# Editing a minibinder against a Chlorobium methyltransferase

The starting design is a 64-residue minibinder that rests its first and third helices against a type 11 methyltransferase from Chlorobium.

Target sequence: MSNLSQYRNTIDQRYCTDEANRIRWQKTMRFVEGSTFARSKAASALDLGDRTPLVGELENLFGCTFESSCCDLDVDALSGRYDVVTAFEVLEHLFNPLHALLEARKVLSGPDSRLFVSVPAAKPAMLASPDHFHEMRPQALQSLFSRAGFRVVRHDAFRIRRWPFYLTGLKPLLRAIYEKVLIHELAKS

Starting design: GSRKDYTLEEIDENFERFFDALDDAGSVEEMVRHNEEFKRKLPSYAAAADTFFLRYLIVFLADQ

Computed backbone of the complex, before any changes:
């Protein structure tokens, strides 16, 4: 295994990834801020997956502590009752995102509760992350939500790079076309 | 009409809307119109716009 090759790729990807993460979190927060209904009523909240810096921003926005799931989202049951559940950049890492969504639905407290989800949109294999089991077209993603017993309240799609990034090479230029985050605000149907 | 200088964030937002417009276009004529509209609003970025436009056009034509 070549240390230099992996080291160089890791450093370059880390710089781009760090900026991309910051932009993604900012745009995610902007989308969540648009949901005044859920924010005004949240007394309890759950974030699926490992805690990230984004969760602290969510806690400030909602004025409550977010619990973190500590389980295998492919197979384990969720427990509790929550006015808000979040799953940002989680479902693409699961073999069974339907299970995770059904469990999230079970712990949502009522018709005014909300699930916020973001996932990467489907893109050509040469741009795909090796860690993603699912990159769905928007229609397929919305069909999954409907199958899990949710209705779409709002949705958006956004890019995660600043415009000069897209001029730094051929692959970055293709990312302007194909690399988007799909984000949804969902309520129980 | 007259306009003020745009912030860096506003420029990024204009590029994102431009990319979405090119992505959603159903014809080359629509793509040309979107490129011209962008360049009128942000003339300092015309060279960048043309570069992105050409790339979107190549992909659009390849997807026929």
């Amino acid at each position: 295994m070549s240390n230099l090759s992996q080291y160089r790729n890791t450093i370059d990807q880390r710089y781009c990834t760090d900026e991309a993460n910051r932009i993604r979190w900012q745009k995610t927060m902007r989308f969540v801020e648009g949901s005044t209904f859920a924010r005004s009523k949240a007394a309890s909240a759950l974030d699926l997956g490992d805690r990230t810096p984004l969760v602290g921003e969510l806690e400030n926005l909602f004025g409550c502590t977010f619990e973190s799931s500590c389980c295998d989202l492919d197979v384990d049951a969720l427990s509790g009752r929550y006015d808000v559940v979040t799953a940002f950049e989680v479902l693409e890492h699961l073999f069974n995102p339907l299970h995770a969504l059904l469990e999230a639905r079970k712990v949502l407290s009522g018709p005014d509760s909300r699930l916020f989800v973001s996932v990467p949109a489907a893109k050509p294999a040469m741009l795909a992350s090796p860690d993603h089991f699912h990159e769905m077209r928007p229609q397929a993603l919305q069909s999954l939500f409907s199958r899990a017993g949710f209705r779409v309240v709002r949705h958006d799609a956004f890019r995660i790079r600043r415009w000069p990034f897209y001029l730094t090479g051929l692959k970055p230029l293709l990312r302007a076309i194909y690399e988007k985050v799909l984000i949804h605000e969902l309520a129980k149907s | 009409g007259s306009r003020k200088d745009y912030t860096l964030e506003e420029i990024d937002e204009n590029f994102e809307r431009f990319f979405d417009a090119l992505d959603d276009a159903g014809s080359v004529e629509e793509m040309v119109r979107h490129n011209e509209e962008f360049k009128r609003k942000l003339p300092s970025y015309a060279a960048a716009a043309d570069t992105f436009f050409l790339r979107y056009l190549i992909v659009f034509l390849a997807d026929q």

Acidic side chains on the binder's first helix pair with the target's Lys27, Arg30, Arg159, Arg162 and Lys180. The third helix lies along the target's Tyr166, Leu167, Leu173 and Ile177, while both helices and a binder loop gather around the target's Trp163.

All structures and binding effects here are computed predictions, not experimental results. Each mutant is built from and compared with the reference, the best design so far, beginning with the starting design.

## Tyr45→Trp

Tyr45, in a binder loop, rests against the target's Trp163. What happens when it becomes tryptophan?

The edit is predicted to diminish binding sharply and is dropped. The mutant cannot be placed reliably on the target, so its contacts are unknown. The larger ring may not fit where tyrosine does.

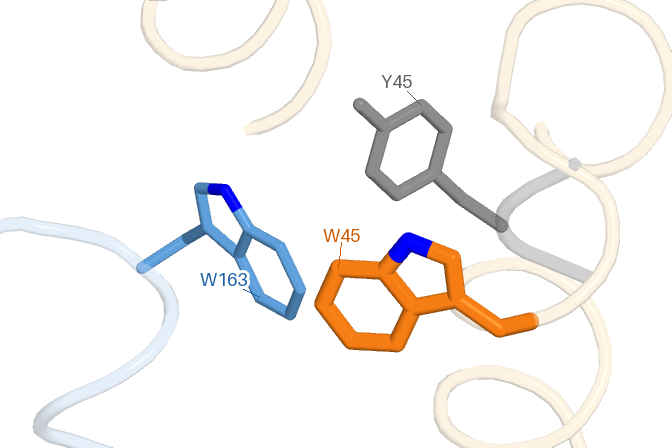
Tyr45→Trp is overlaid on the reference pose near the target's Trp163, with the old side chain gray, the new one orange and the target blue. Dashes in these pictures mark polar contacts in a single prediction; some don't hold up in repeat predictions, and the text doesn't count them.

## Asp63→Arg

Near the end of the third helix, the binder's Asp63 makes no lasting contact with the target. Does reversing its charge with arginine matter?

The reversal is predicted to boost binding, and this mutant becomes the reference. Arg63 only grazes the target's Tyr178, too little to explain the gain.

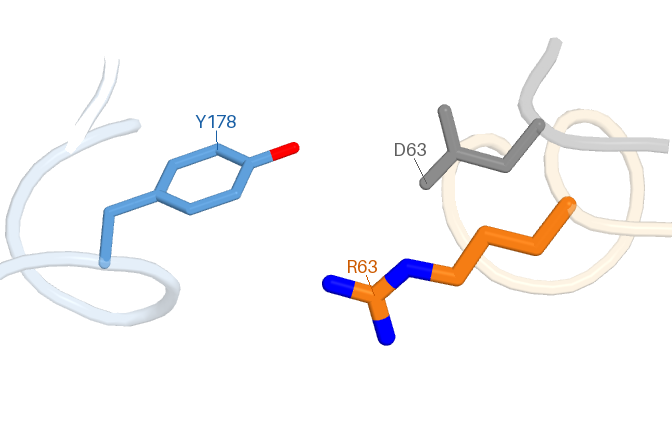
Asp63→Arg is shown with the target's Tyr178.

## Asp12→Leu

On the first helix, the binder's Asp12 lies against the target's Arg162, forms a salt bridge with it and hydrogen-bonds to the backbone of neighboring Trp163. How does leucine fare here?

Predicted binding is greatly diminished, so Asp12 stays. No dependable pose emerges. Leucine's side chain can form neither polar bond, which probably accounts for the loss.

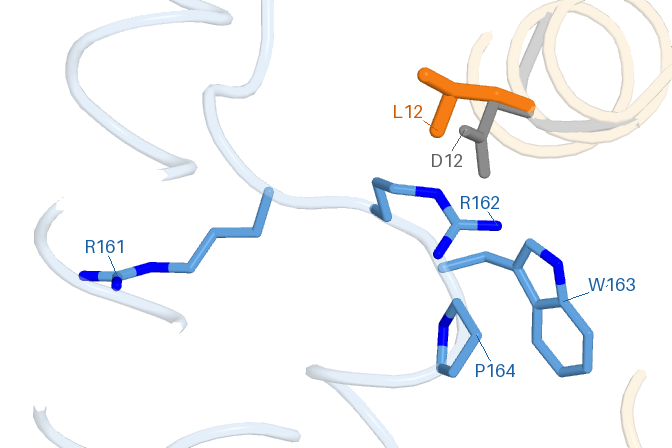
Asp12→Leu is overlaid on the reference pose beside the target's Arg161, Arg162, Trp163 and Pro164.

## Asp12→Ala

What if the same aspartate, with its links to the target's Arg162 and Trp163, becomes a small alanine?

This too is predicted to diminish binding severely, and the reference stands. Again the binder's placement is uncertain. With both a bulky and a small replacement faring badly, the likely cause is the missing carboxylate rather than crowding.

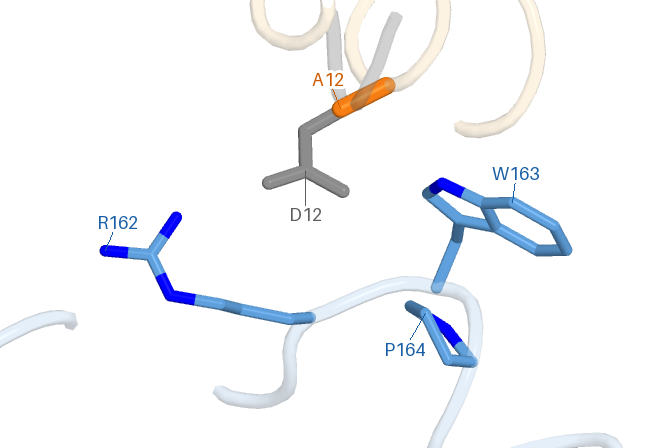
Asp12→Ala appears with the target's Arg162, Trp163 and Pro164.

## Phe52→Val

The binder's Phe52, on the third helix, nestles among the target's Tyr166, Leu167 and Leu173. What does valine do in its place?

Valine is predicted to diminish binding and is not kept. It just brushes the target's Leu167. The binder's Arg55 gains contact with that leucine and a hydrogen bond to the backbone of the target's Tyr166, but these apparently cannot replace a ring spanning three hydrophobic residues.

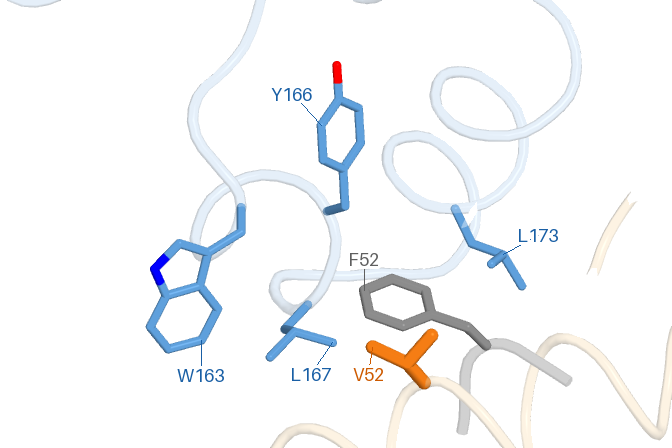
Phe52→Val is shown among the target's Trp163, Tyr166, Leu167 and Leu173.

## Arg55→Lys

One turn along, the binder's Arg55 leans on the target's Leu173. Does lysine behave differently?

Predicted binding is essentially unchanged, and the reference retains arginine. Lys55 touches the same leucine, plausibly because both side chains offer a hydrocarbon stem with a positive tip.

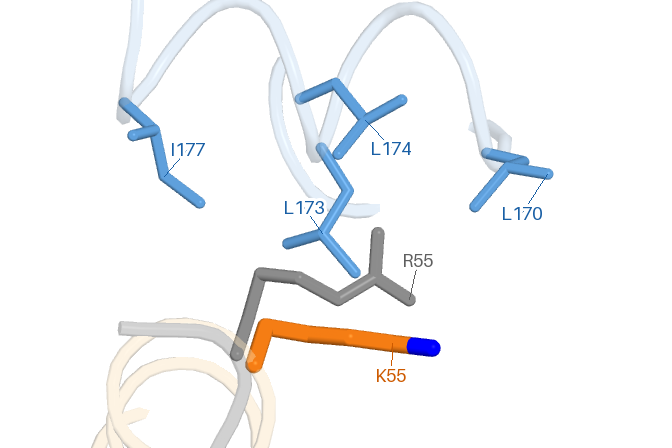
Arg55→Lys is drawn with the target's Leu170, Leu173, Leu174 and Ile177.

## Tyr56→Phe

In the reference, Tyr56 on the third helix touches the target's Ile177 and hydrogen-bonds to the target's Arg159 and Ala176, the latter through its backbone. What follows from removing the hydroxyl to leave phenylalanine?

The edit is predicted to boost binding and joins Arg63 in the reference. Phe56 gives up the hydrogen bonds and settles against the target's Leu173, Ala176 and Ile177. This greasy patch seems to suit a plain ring, perhaps because burying a hydroxyl costs more than its bonds repay.

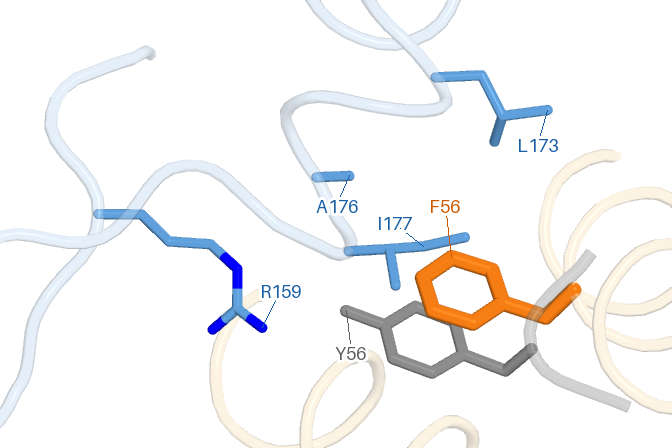
Tyr56→Phe appears with the target's Arg159, Leu173, Ala176 and Ile177.

## Phe19→Glu

From the first helix, the binder's Phe19 presses on the target's Arg159, Tyr166 and Ala176. How does glutamate compare?

It is predicted to diminish binding steeply, so Phe19 remains. The mutant has no trustworthy pose. Although glutamate could in principle pair with the arginine, it probably leaves a charge in a largely nonpolar site that the ring fills well.

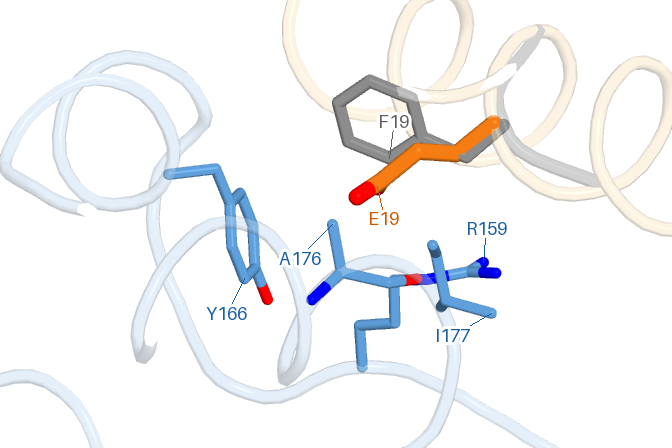
Phe19→Glu is overlaid on the reference pose with the target's Arg159, Tyr166, Ala176 and Ile177.

## Leu8→Pro and Arg55→Ala

The binder's Leu8, early in the first helix, skims the target's Arg162, while its Arg55 rests on the target's Leu173. What happens when they become proline and alanine, respectively?

Together the edits are predicted to boost binding substantially, and both enter the reference. Pro8 and Ala55 keep those same contacts, while the binder's Asp20 loses a salt bridge to the target's Lys180, so the contacts do not explain the gain. Proline may steady the start of the helix, and alanine removes a positive charge facing a basic target surface. Neither edit is tested alone, so neither can take the credit.

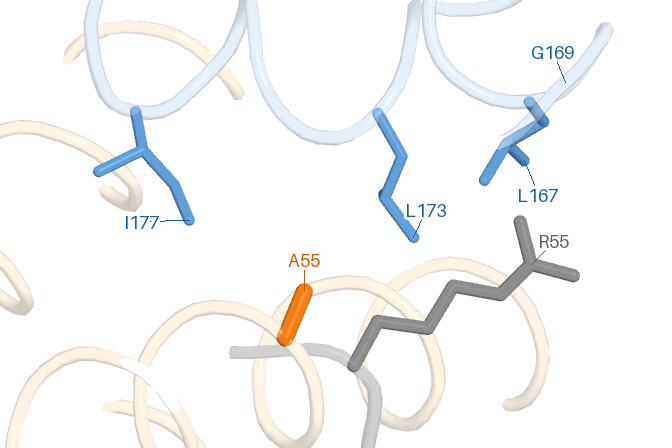
Arg55→Ala is shown with the target's Leu167, Gly169, Leu173 and Ile177.

## Phe56→Asp

The binder's Phe56 now covers the target's Ala176 and Ile177. What is the effect of aspartate here?

Binding is predicted to diminish drastically, and phenylalanine stays. Asp56 finds no stable partner, and the binder's Glu13, Glu16 and Ala48 lose links to the target's Arg30, Arg159 backbone and Trp163, respectively. A short, charged side chain likely cannot hold this hydrophobic patch, letting the binder shift.

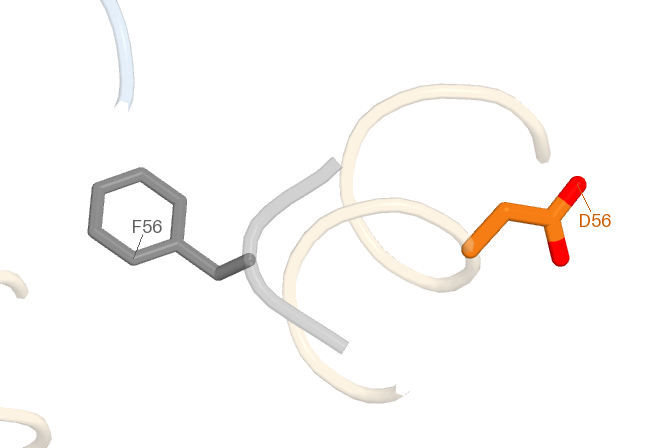
Phe56→Asp is shown with the earlier binder overlaid on the mutant's pose and no target residue near enough to draw.

## Glu16→Leu

On the first helix, the binder's Glu16 forms a salt bridge with the target's Lys27 and lies against the target's Arg159, hydrogen-bonding to its backbone. What does leucine change?

Predicted binding holds about level, and the edit is not adopted. Leu16 keeps only the packing against Arg159. The binder's Glu13 loses its bridge to the target's Arg30, while the binder's Asp12 and Phe52 gain packing against the target's Trp163, which may offset the lost polar bonds.

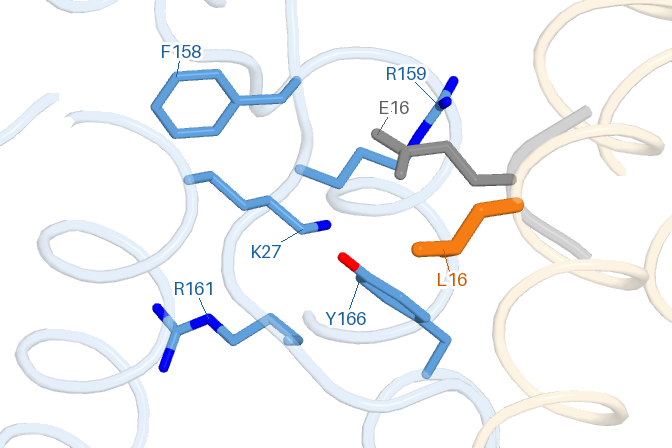
Glu16→Leu appears with the target's Lys27, Phe158, Arg159, Arg161 and Tyr166.

## Ile58→Leu

The binder's Ile58 sits on the third helix without a persistent target contact. Does swapping it for leucine register?

The swap leaves predicted binding much the same, and the reference stands. Leu58 also stays clear of the target, which probably makes these similar side chains interchangeable.

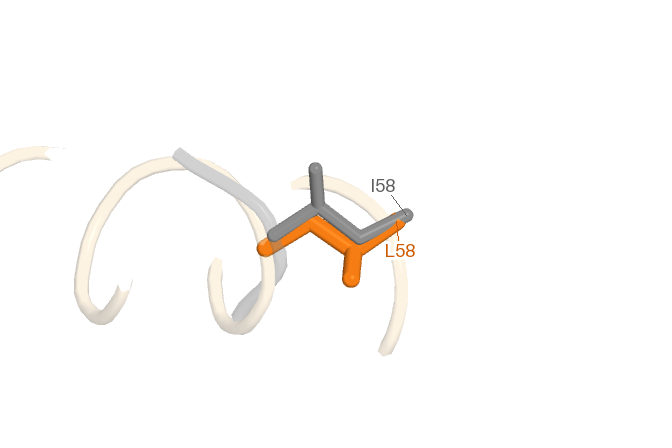
Ile58→Leu is shown with no target residue close enough to draw.

## Ala48→Met

Early in the third helix, the binder's Ala48 touches the target's Trp163. What comes of a longer methionine?

No appreciable change in binding is predicted, so alanine stays. Met48 reaches the target's Leu167 as well as Trp163, but the cost of ordering a flexible side chain may cancel the added contact.

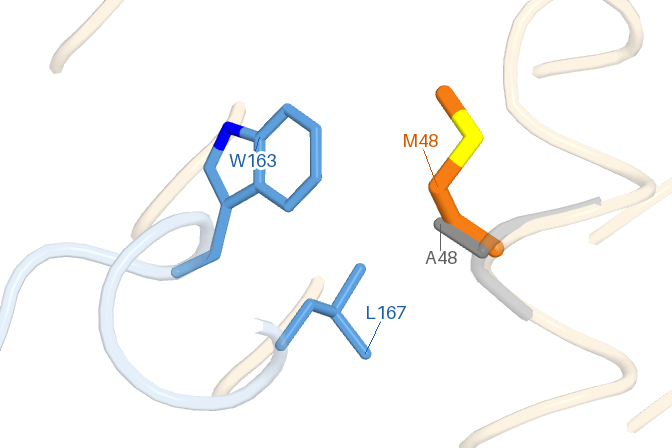
Ala48→Met is drawn with the target's Trp163 and Leu167.

## Asp23→Gly

Late in the first helix, the binder's Asp23 forms salt bridges with the target's Arg159 and Lys180. What happens when glycine removes the side chain?

The mutant is predicted to bind about as well as the reference, which keeps Asp23. Gly23 has no lasting target contact. The lost bridges may be worth little because water competes for these charges.

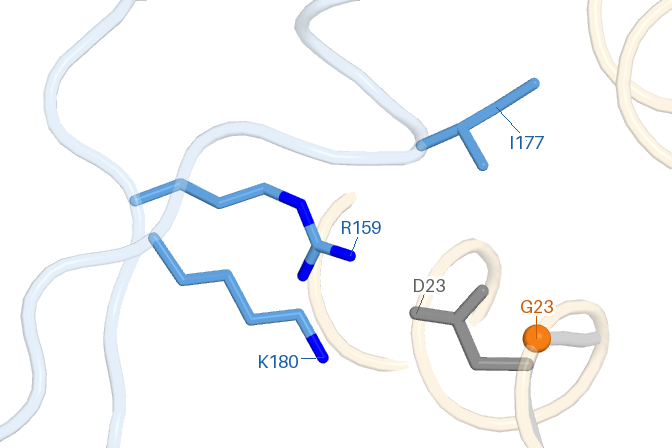
Asp23→Gly appears with the target's Arg159, Ile177 and Lys180.

## Phe15→Arg and Phe52→Leu

The binder's Phe15, on the first helix, lies against the target's Trp163, and its Phe52 spans the target's Tyr166, Leu167 and Leu173. How does a mutant with Arg15 and Leu52 fare?

The pair is predicted to diminish binding heavily, and neither edit is kept. Arg15 still touches Trp163 but sits near the target's like-charged Arg162, while Leu52 contacts Trp163 and Leu167. The binder's Phe18, Phe19 and Phe38 come against Trp163 as its Ile11 leaves, and its Asp12 loses both its packing with Arg162 and its hydrogen bond to Trp163. Charge repulsion and the loss of two rings could each contribute, but their shares cannot be separated.

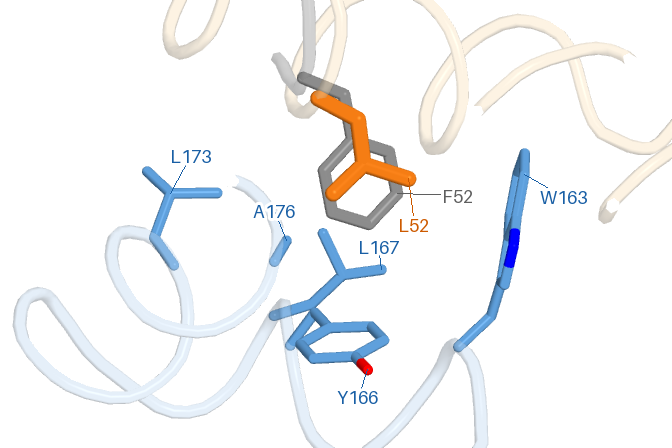
Phe52→Leu is shown with the target's Trp163, Tyr166, Leu167, Leu173 and Ala176.

## The final design and what this target wants

The best design carries Leu8→Pro, Arg55→Ala, Tyr56→Phe and Asp63→Arg, which together are predicted to boost binding greatly over the start.

Final design: GSRKDYTPEEIDENFERFFDALDDAGSVEEMVRHNEEFKRKLPSYAAAADTFFLAFLIVFLARQ

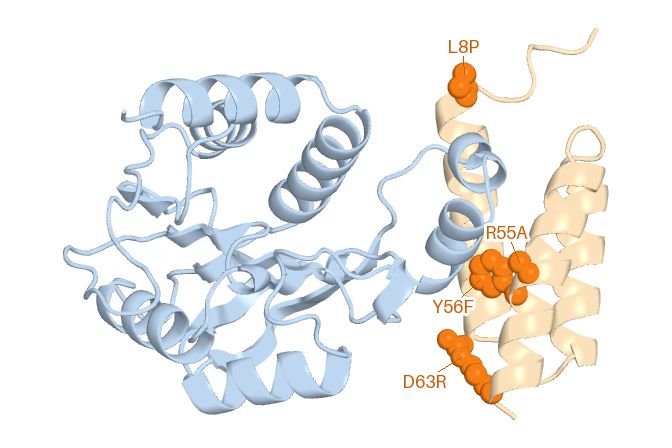
The final complex has the target in pale blue and the binder in pale orange, with side chains that differ from the start as orange spheres.

The predictions favor a binder with aromatic packing and one well-placed acid. That acid is Asp12, which engages the target's Arg162 and the backbone of its Trp163. Phenylalanines at binder positions 19, 52 and 56 cover the surface formed by the target's Tyr166, Leu167, Leu173, Ala176 and Ile177. Beside the target's Trp163, tyrosine is preferred to tryptophan at binder position 45, and Phe15 seems worth retaining, though it is never edited alone. The binder's Pro8 and Ala55 are favored as a pair, and Arg63 is favored with hardly any contact.

The predictions argue against acids at binder positions 19 and 56, nonpolar replacements at 12, a small side chain at 52 and possibly a positive charge at 15. They tolerate the edits tried at 16, 23, 48 and 58, so losing a salt bridge or adding a contact need not change predicted binding.